# Nanobody mutations against a DUF7344 protein

The target is a DUF7344 domain-containing protein from Natrialbaceae.

Target sequence: MDEERLRDVLEAVEAMESDASPDVLLDVLSDRYARYVLYHLSDESTATLDALADTATGLAATESGAIATPGDREEIRVRLYHLVLPKLDAAGYLEFDSETRTVERGDIPAVIRELLRNA

Starting nanobody binder, numbered sequentially: QVQLQESGGGLVQAGGSLRLSCAASGNTSGISPAGWYRQAPGKEREFVASIDKKGLALYADSVKGRFTISRDNAKNTVYLQMNSLKPEDTAVYYCAVYDKRRTGFFRRSKYWGQGTQVTVSS

Predicted complex (target, then binder):
């Protein structure tokens, strides 16, 4: 997604009365692993860390044209647990329970849902 | 540049304990999380434990309940307390830290230490 299109999307978000800060939306939309998590949650209202790691590993491999290794999956799982899921939880887009390693879909802005559907 | 120095490895009998340390130096401002990996002879390197700056930890199932990861943010040092050691824990243990600002494959976005040998005799 180029920057000009992202700017247009954010202007549309303001017109849609989104509660999300434009800075938060940009941070999330620029993070590929955040997009992969939200993509998974567009179809599933709950997920485990392991299910999210599987989805993120598959999507990253597809985008890179590489075959993912078990080591790649574990490294993605570490990033999800420590960086990506806490960020999305703080934004309100999901609820992350680090003890049970589960997430529940939160209030994902409509503009993000539309961008992920059309991507 | 980030440099990582592991210490605390050695020879220990089964059932014993060791504490590994990993001190980070250089440009450490953007690195989190940090973790431990291990590689036994003839095997792939495998995840052991990881911890973020807030102290949230993730463990491999094979070490859960026996190993404890912790960190001292003021010293930029990460620790791995290894209890109830088994011969299967014998490996070279590597410290790694992530640069959270990089989004490539994780192997290319980490800094690695040189490793410290842990040998658990039966």
């Amino acid at each position: 997604m180029d920057e000009e299109r992202l700017r247009d999307v954010l202007e549309a978000v303001e017109a849609m009365e989104s509660d999300a800060s434009p800075d938060v939306l940009l941070d999330v939309l620029s993070d590929r692993y955040a997009r992969y998590v939200l993509y998974h949650l567009s179809d599933e209202s709950t997920a485990t860390l392991d299910a999210l790691a599987d989805t993120a590993t598959g999507l990253a491999a597809t985008e890179s044209g590489a075959i993912a290794t078990p080591g790649d999956r574990e490294e993605i799982r570490v990033r999800l647990y420590h960086l990506v899921l806490p960020k999305l939880d703080a934004a309100g887009y999901l609820e992350f329970d680090s003890e049970t390693r589960t997430v529940e879909r939160g209030d994902i802005p409509a503009v993000i849902r539309e961008l992920l559907r059309n991507a | 540049q980030v440099q990582l120095q592991e210490s605390g490895g050695g020879l220990v009998q089964a059932g014993g304990s060791l504490r590994l340390s990993c001190a980070a130096s250089g440009n450490t401002s953007g690195i989190s999380p940090a973790g431990w990996y291990r590689q036994a002879p003839g095997k792939e390197r495998e995840f052991v434990a990881s911890i973020d700056k807030k102290g949230l930890a993730l463990y491999a199932d094979s070490v859960k309940g026996r190993f404890t990861i912790s960190r001292d943010n003021a010293k930029n040092t990460v620790y791995l307390q290894m209890n109830s050691l088994k011969p299967e824990d014998t490996a070279v243990y590597y410290c790694a830290v992530y640069d959270k600002r990089r989004t490539g494959f994780f192997r290319r976005s980490k800094y690695w230490g040189q490793g410290t040998q842990v040998t658990v005799s039966s």

All structures and binding effects here are computed predictions, not laboratory measurements.

## Arg108Glu

Is the Arg108Glu variant affinity-enhancing, affinity-reducing or neutral?

Result: Predicted to be strongly affinity-enhancing, it becomes the incumbent, the design that subsequent mutations build on. In the binder's CDR3 loop, Arg108 has no stable partner, whereas Glu108 packs against target Arg79 and forms a salt bridge with it. Pairing opposite charges probably explains the gain. Binder Tyr37 also acquires a hydrogen bond to target Glu75.

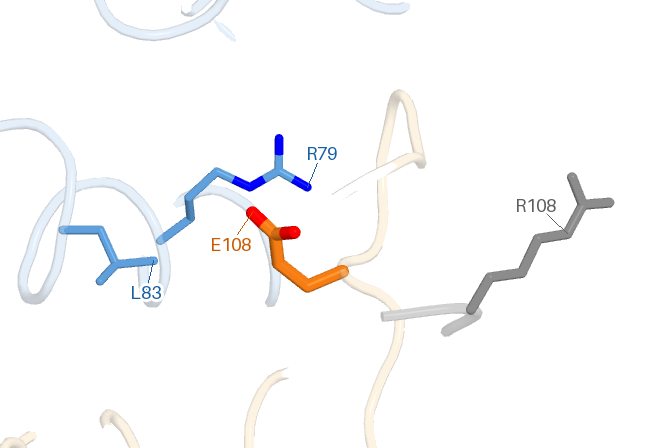
Arg108Glu near target Arg79 and Leu83, with the old binder overlaid on the new pose (old side chain gray, new orange, target blue). Dashes in these pictures mark polar contacts in a single prediction; the discussion ignores those that don't recur across predictions.

## Pro33Gln

Does Pro33Gln help or harm binding?

Result: It harms predicted binding greatly. Pro33, in CDR1, rests against target His82 and Leu83, while glutamine keeps only His82. Binder Tyr98 also loses target Val78. The compact, rigid proline ring may fit this patch better than a flexible polar chain.

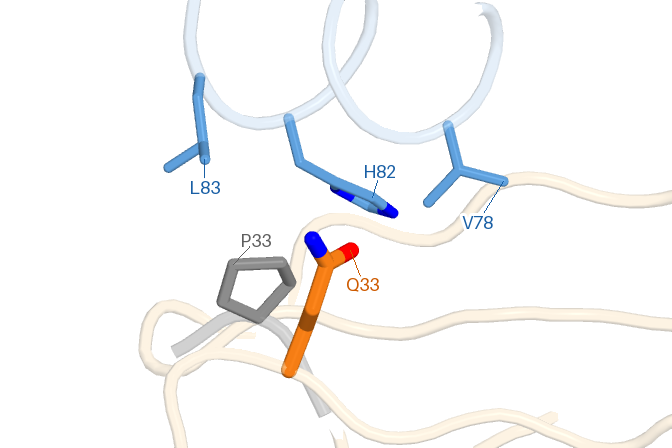
Pro33Gln beside target Val78, His82 and Leu83.

## Asp52Ser

What verdict would you give Asp52Ser?

Result: Unfavourable; computed binding falls sharply. Asp52, in CDR2, lies against target His82, which serine only grazes. Serine is shorter and uncharged, so lost reach, lost charge or both could be responsible.

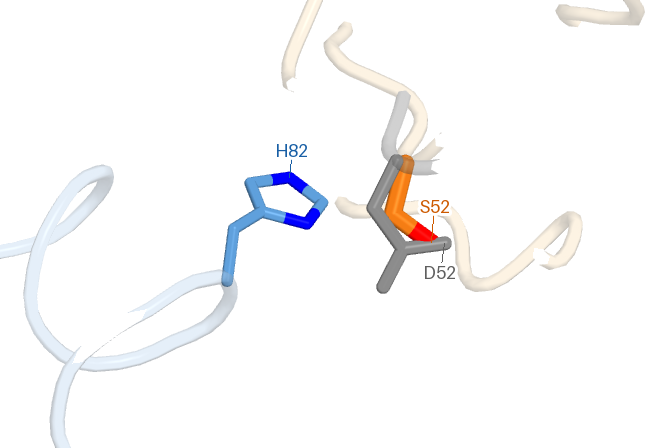
Asp52Ser beside target His82.

## Tyr98Glu and Phe105Tyr

What happens to binding with Tyr98Glu and Phe105Tyr, both in CDR3?

Result: It is predicted to weaken. Glu98 gains a salt bridge to target Arg79 but gives up tyrosine's contact with target Val78. Tyr105 preserves phenylalanine's packing but not its backbone hydrogen bond to target Tyr33. Neither mutation can be blamed alone, though the new salt bridge apparently fails to cover the losses.

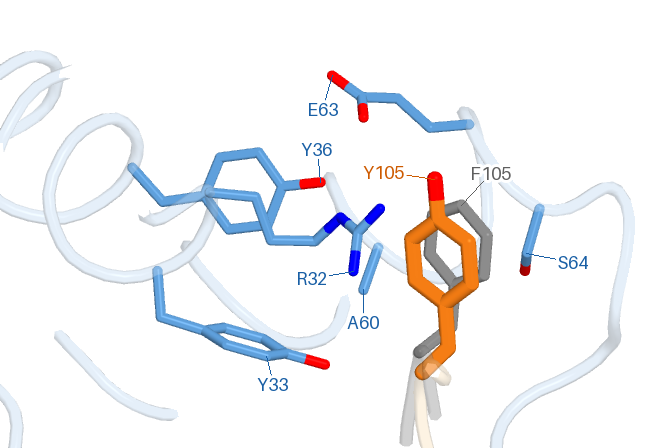
Phe105Tyr among target Arg32, Tyr33, Ala60, Glu63 and Ser64.

## Ser50Tyr

Is the Ser50Tyr variant a stronger binder than the incumbent?

Result: No, it is modelled as far weaker. Ser50, in CDR2, hydrogen-bonds to target His82. The tyrosine variant cannot be placed reliably on the target, so its contacts are unknown; a large ring plausibly crowds a site suited to a small hydroxyl group.

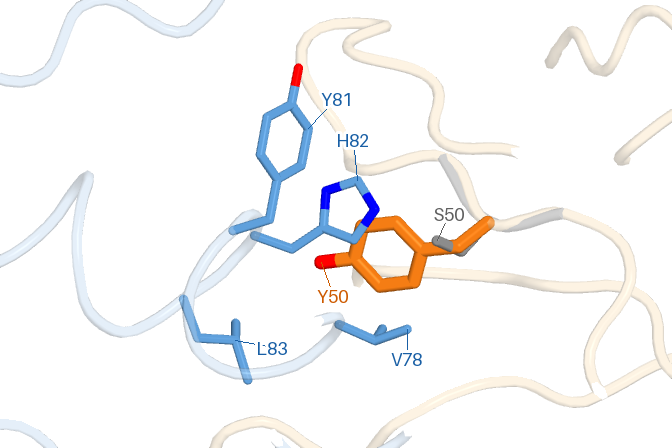
Ser50Tyr overlaid on the earlier pose, near target Val78, Tyr81, His82 and Leu83.

## Leu56Ile and Glu108Lys

Good or bad for binding: Leu56Ile with Glu108Lys?

Result: Very bad, by prediction. In CDR2, Ile56 settles against target Tyr81, which leucine only brushes. Lys108, however, loses the salt bridge to target Arg79 and finds no lasting replacement. Restoring a positive charge here is the likelier cause, given how Arg108 behaves, but the pair does not isolate it.

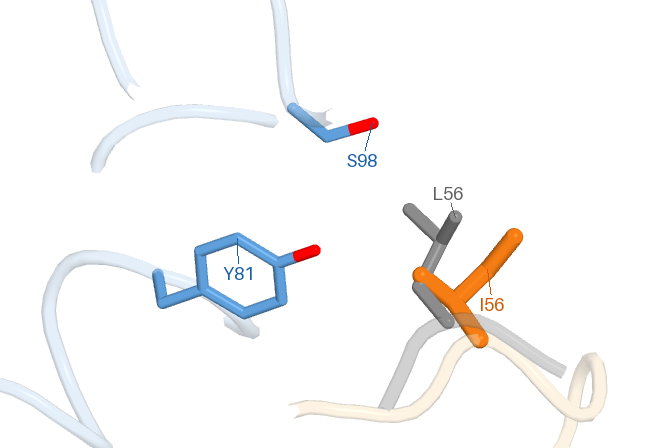
Leu56Ile beside target Tyr81 and Ser98.

## Phe105Leu

How would you classify Phe105Leu: affinity-enhancing, affinity-reducing or neutral?

Result: Affinity-reducing in the model. Phe105 lies against target Arg32, Ala60, Glu63 and Ser64, with a backbone hydrogen bond to target Tyr33. Leucine holds none of these, and binder Arg107 loses its salt bridge to target Asp72, suggesting that the disturbance spreads along CDR3.

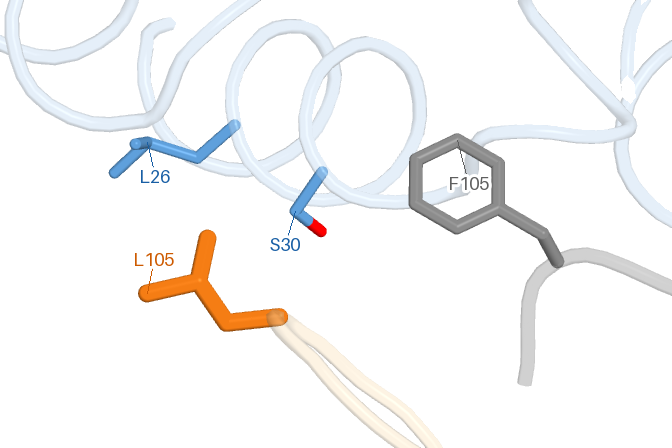
Phe105Leu with target Leu26 and Ser30, the old binder overlaid on the new pose.

## Leu56Val and Gly104Val

Plainly put, do Leu56Val and Gly104Val together help or harm?

Result: They do great harm to expected binding. Val56 gains packing with target Tyr81, while position 104, in CDR3, hardly meets the target before or after. Neighbouring Phe105 loses its contacts with target Arg32, Tyr33 and Glu63. Glycine may permit a loop shape that branched valine resists, although the two mutations are not separated.

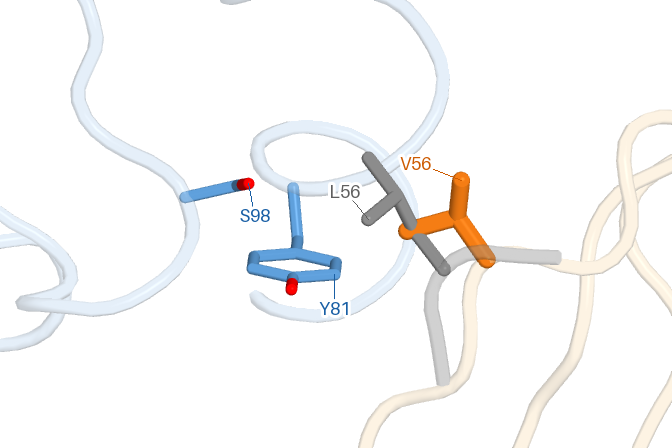
Leu56Val beside target Tyr81 and Ser98.

## Asp52Glu

What is your verdict on Asp52Glu?

Result: Unfavourable; predicted binding drops steeply. Asp52 sits against target His82, but the glutamate variant yields no dependable binding arrangement. Since the charge is unchanged, the extra length is the probable difficulty.

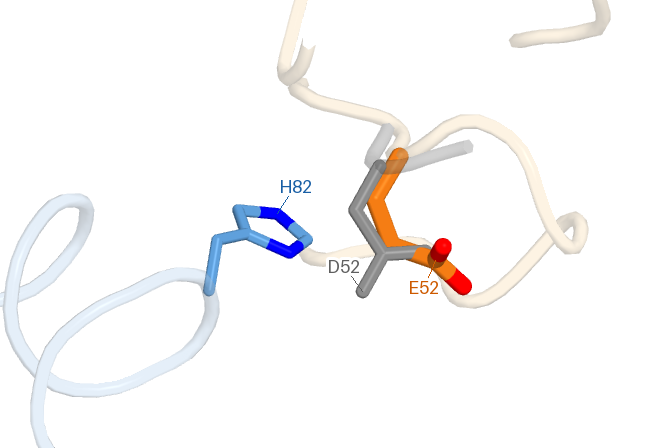
Asp52Glu beside target His82.

## Leu56Ile and Ala57Asp

What happens if we combine Leu56Ile and Ala57Asp in CDR2?

Result: Modelled binding gets weaker. Both positions engage target Tyr81 more closely, Ile56 by packing and Asp57 through a backbone hydrogen bond. Yet binder Glu108 loses its salt bridge to target Arg79, and binder Phe106 leaves target Ala66. These distant losses may outweigh the local gains.

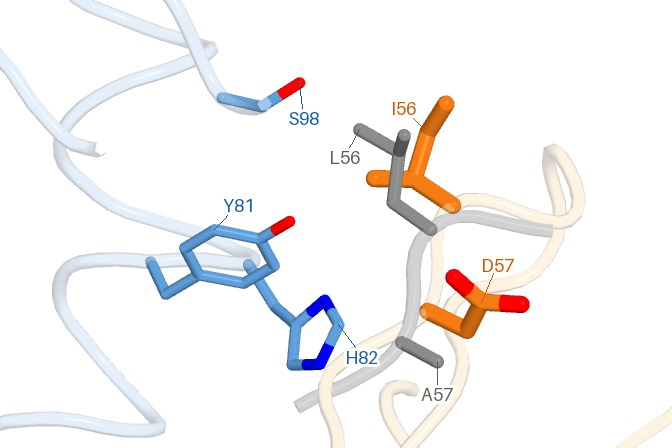
Leu56Ile and Ala57Asp near target Tyr81, His82 and Ser98.

## Ser50Arg and Leu58Phe

Does the variant with Ser50Arg and Leu58Phe bind more strongly than the incumbent?

Result: No, it is predicted to be much weaker. In the incumbent's CDR2, Ser50 hydrogen-bonds to target His82 and Leu58 nestles against target Arg77, Val78 and Tyr81. With both enlarged, the binder's placement becomes uncertain. Crowding at position 50 would agree with Ser50Tyr, leaving the effect of Phe58 unknown.

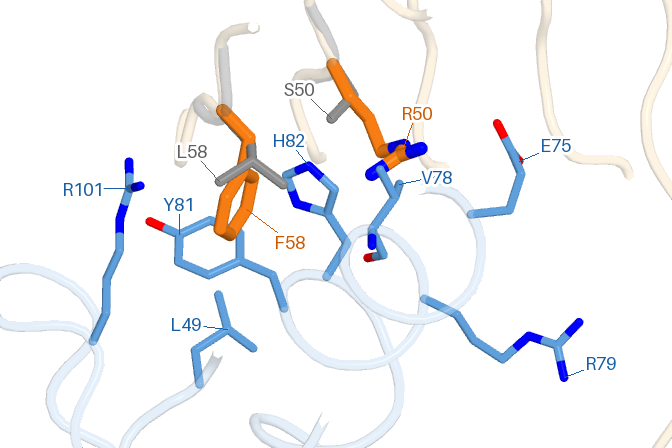
Ser50Arg and Leu58Phe overlaid on the earlier pose, near target Val78, Tyr81, His82 and Arg101.

## Leu56Arg and Phe105Gly

Good or bad for binding: Leu56Arg with Phe105Gly?

Result: Good, by prediction, and this variant becomes the incumbent. Where leucine makes only glancing contact, the longer Arg56 lies against target Tyr81, Pro86 and Ser98. Gly105 surrenders phenylalanine's packing, but binder Asp52 gains a hydrogen bond to target His82 and binder Arg107 packs against target Asp72. Arginine's reach, glycine's flexibility or both may contribute; neither mutation is tested alone.

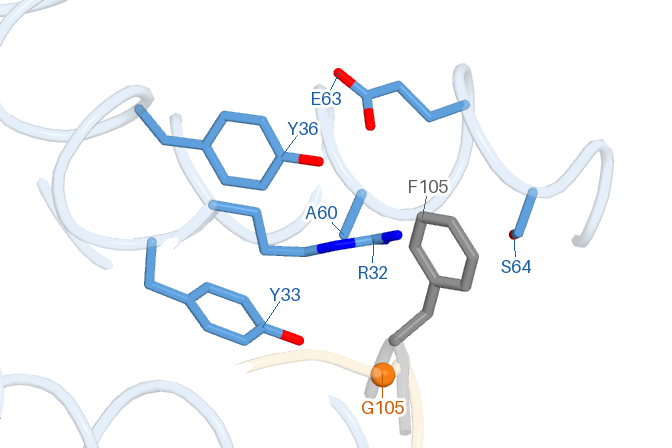
Phe105Gly among target Arg32, Tyr33, Ala60, Glu63 and Ser64.

## Asp52Arg and Arg102Gln

Is Asp52Arg with Arg102Gln affinity-enhancing, affinity-reducing or neutral?

Result: Strongly affinity-reducing, as computed. Asp52 packs and hydrogen-bonds with target His82, whereas Arg102, in CDR3, merely skims target Arg79. The variant has no trustworthy pose. Earlier mutations at position 52 make the bulky, charge-reversing arginine the main suspect, without clearing Gln102.

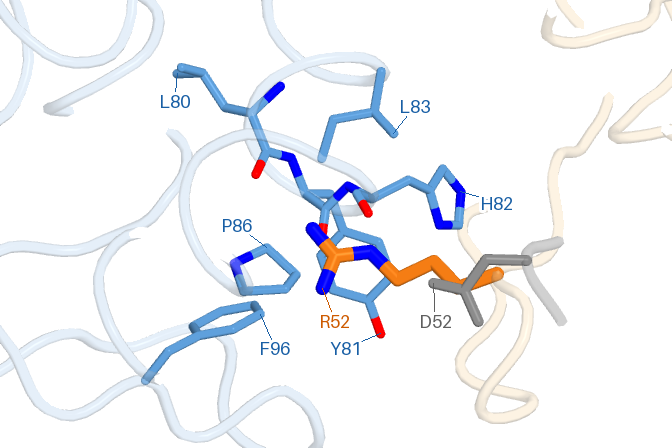
Asp52Arg overlaid on the earlier pose, near target Tyr81, His82, Leu83 and Pro86.

## Lys110Tyr

Does Lys110Tyr help or harm binding?

Result: Neither, really; predicted binding is about level, and the incumbent stays. Lys110, in CDR3, forms a salt bridge with target Glu75, while tyrosine only brushes target Val78. Binder Tyr37 also loses target Glu75, but binder Phe106 trades target Ala60 for Glu75 and Arg79, which may compensate.

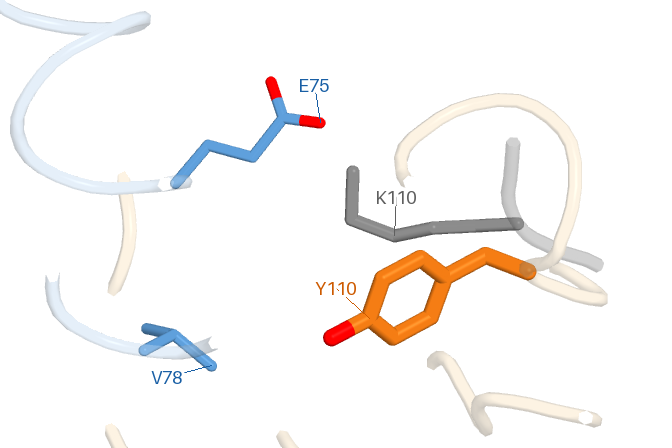
Lys110Tyr beside target Glu75 and Val78.

## Asp52Glu and Thr103Asp

What verdict would you give Asp52Glu with Thr103Asp?

Result: Unfavourable; expected binding goes down. Here Glu52 keeps both the packing and the hydrogen bond with target His82. In CDR3, Thr103 scarcely meets target Arg79, and Asp103 has no steady partner. Binder Ala57 loses its backbone hydrogen bond to target Arg101, and binder Leu58 loses target Arg77. The longer glutamate may nudge CDR2, though Asp103 could also matter.

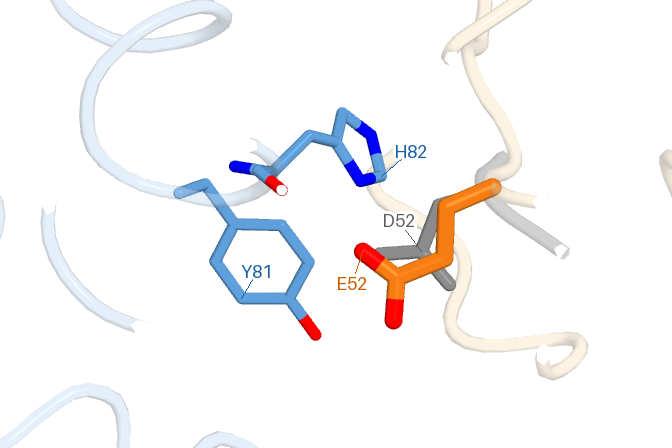
Asp52Glu beside target Tyr81 and His82.

## What this target wants from a binder

The best design carries Leu56Arg, Phe105Gly and Arg108Glu. Its interface is confidently modelled, and it is predicted to bind far better than the start.

Final sequence: QVQLQESGGGLVQAGGSLRLSCAASGNTSGISPAGWYRQAPGKEREFVASIDKKGRALYADSVKGRFTISRDNAKNTVYLQMNSLKPEDTAVYYCAVYDKRRTGGFRESKYWGQGTQVTVSS

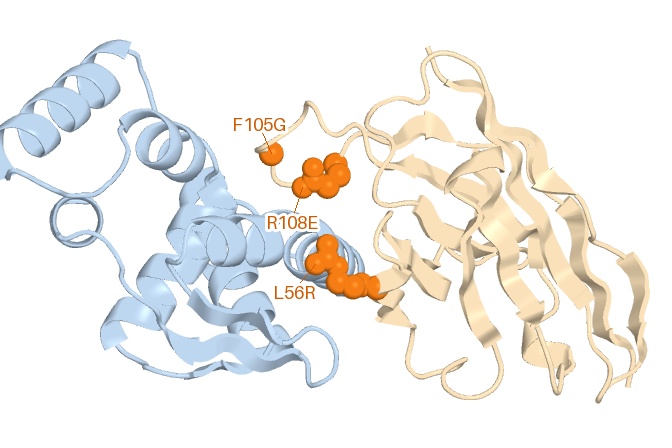
The final complex, with the target pale blue, the binder pale orange and the mutated side chains as orange spheres.

The predictions favour compact binder residues around target His82: proline at 33, a small hydroxyl at 50 and a short acid at 52. Nearby, binder Phe47, Leu58 and Tyr98 supply hydrophobic packing over target Val78. A long arginine at 56, reaching target Tyr81 and Pro86, is favoured together with glycine at 105.

In CDR3, they favour complementary charge, above all an acid at 108 facing target Arg79. Binder Arg107 pairs with target Asp72, and binder Phe106 covers an alanine-rich target patch. Binder Tyr37, Tyr98 and Lys110 meet target Glu75, although the lysine appears replaceable.

The predictions argue against bulk at 50 and against replacing Pro33 or Asp52. Less certainly, because the evidence comes from paired mutations, they disfavour lysine at 108, valine at 104 and glutamate at 98. A new local contact is worth judging alongside whatever is lost elsewhere in the interface.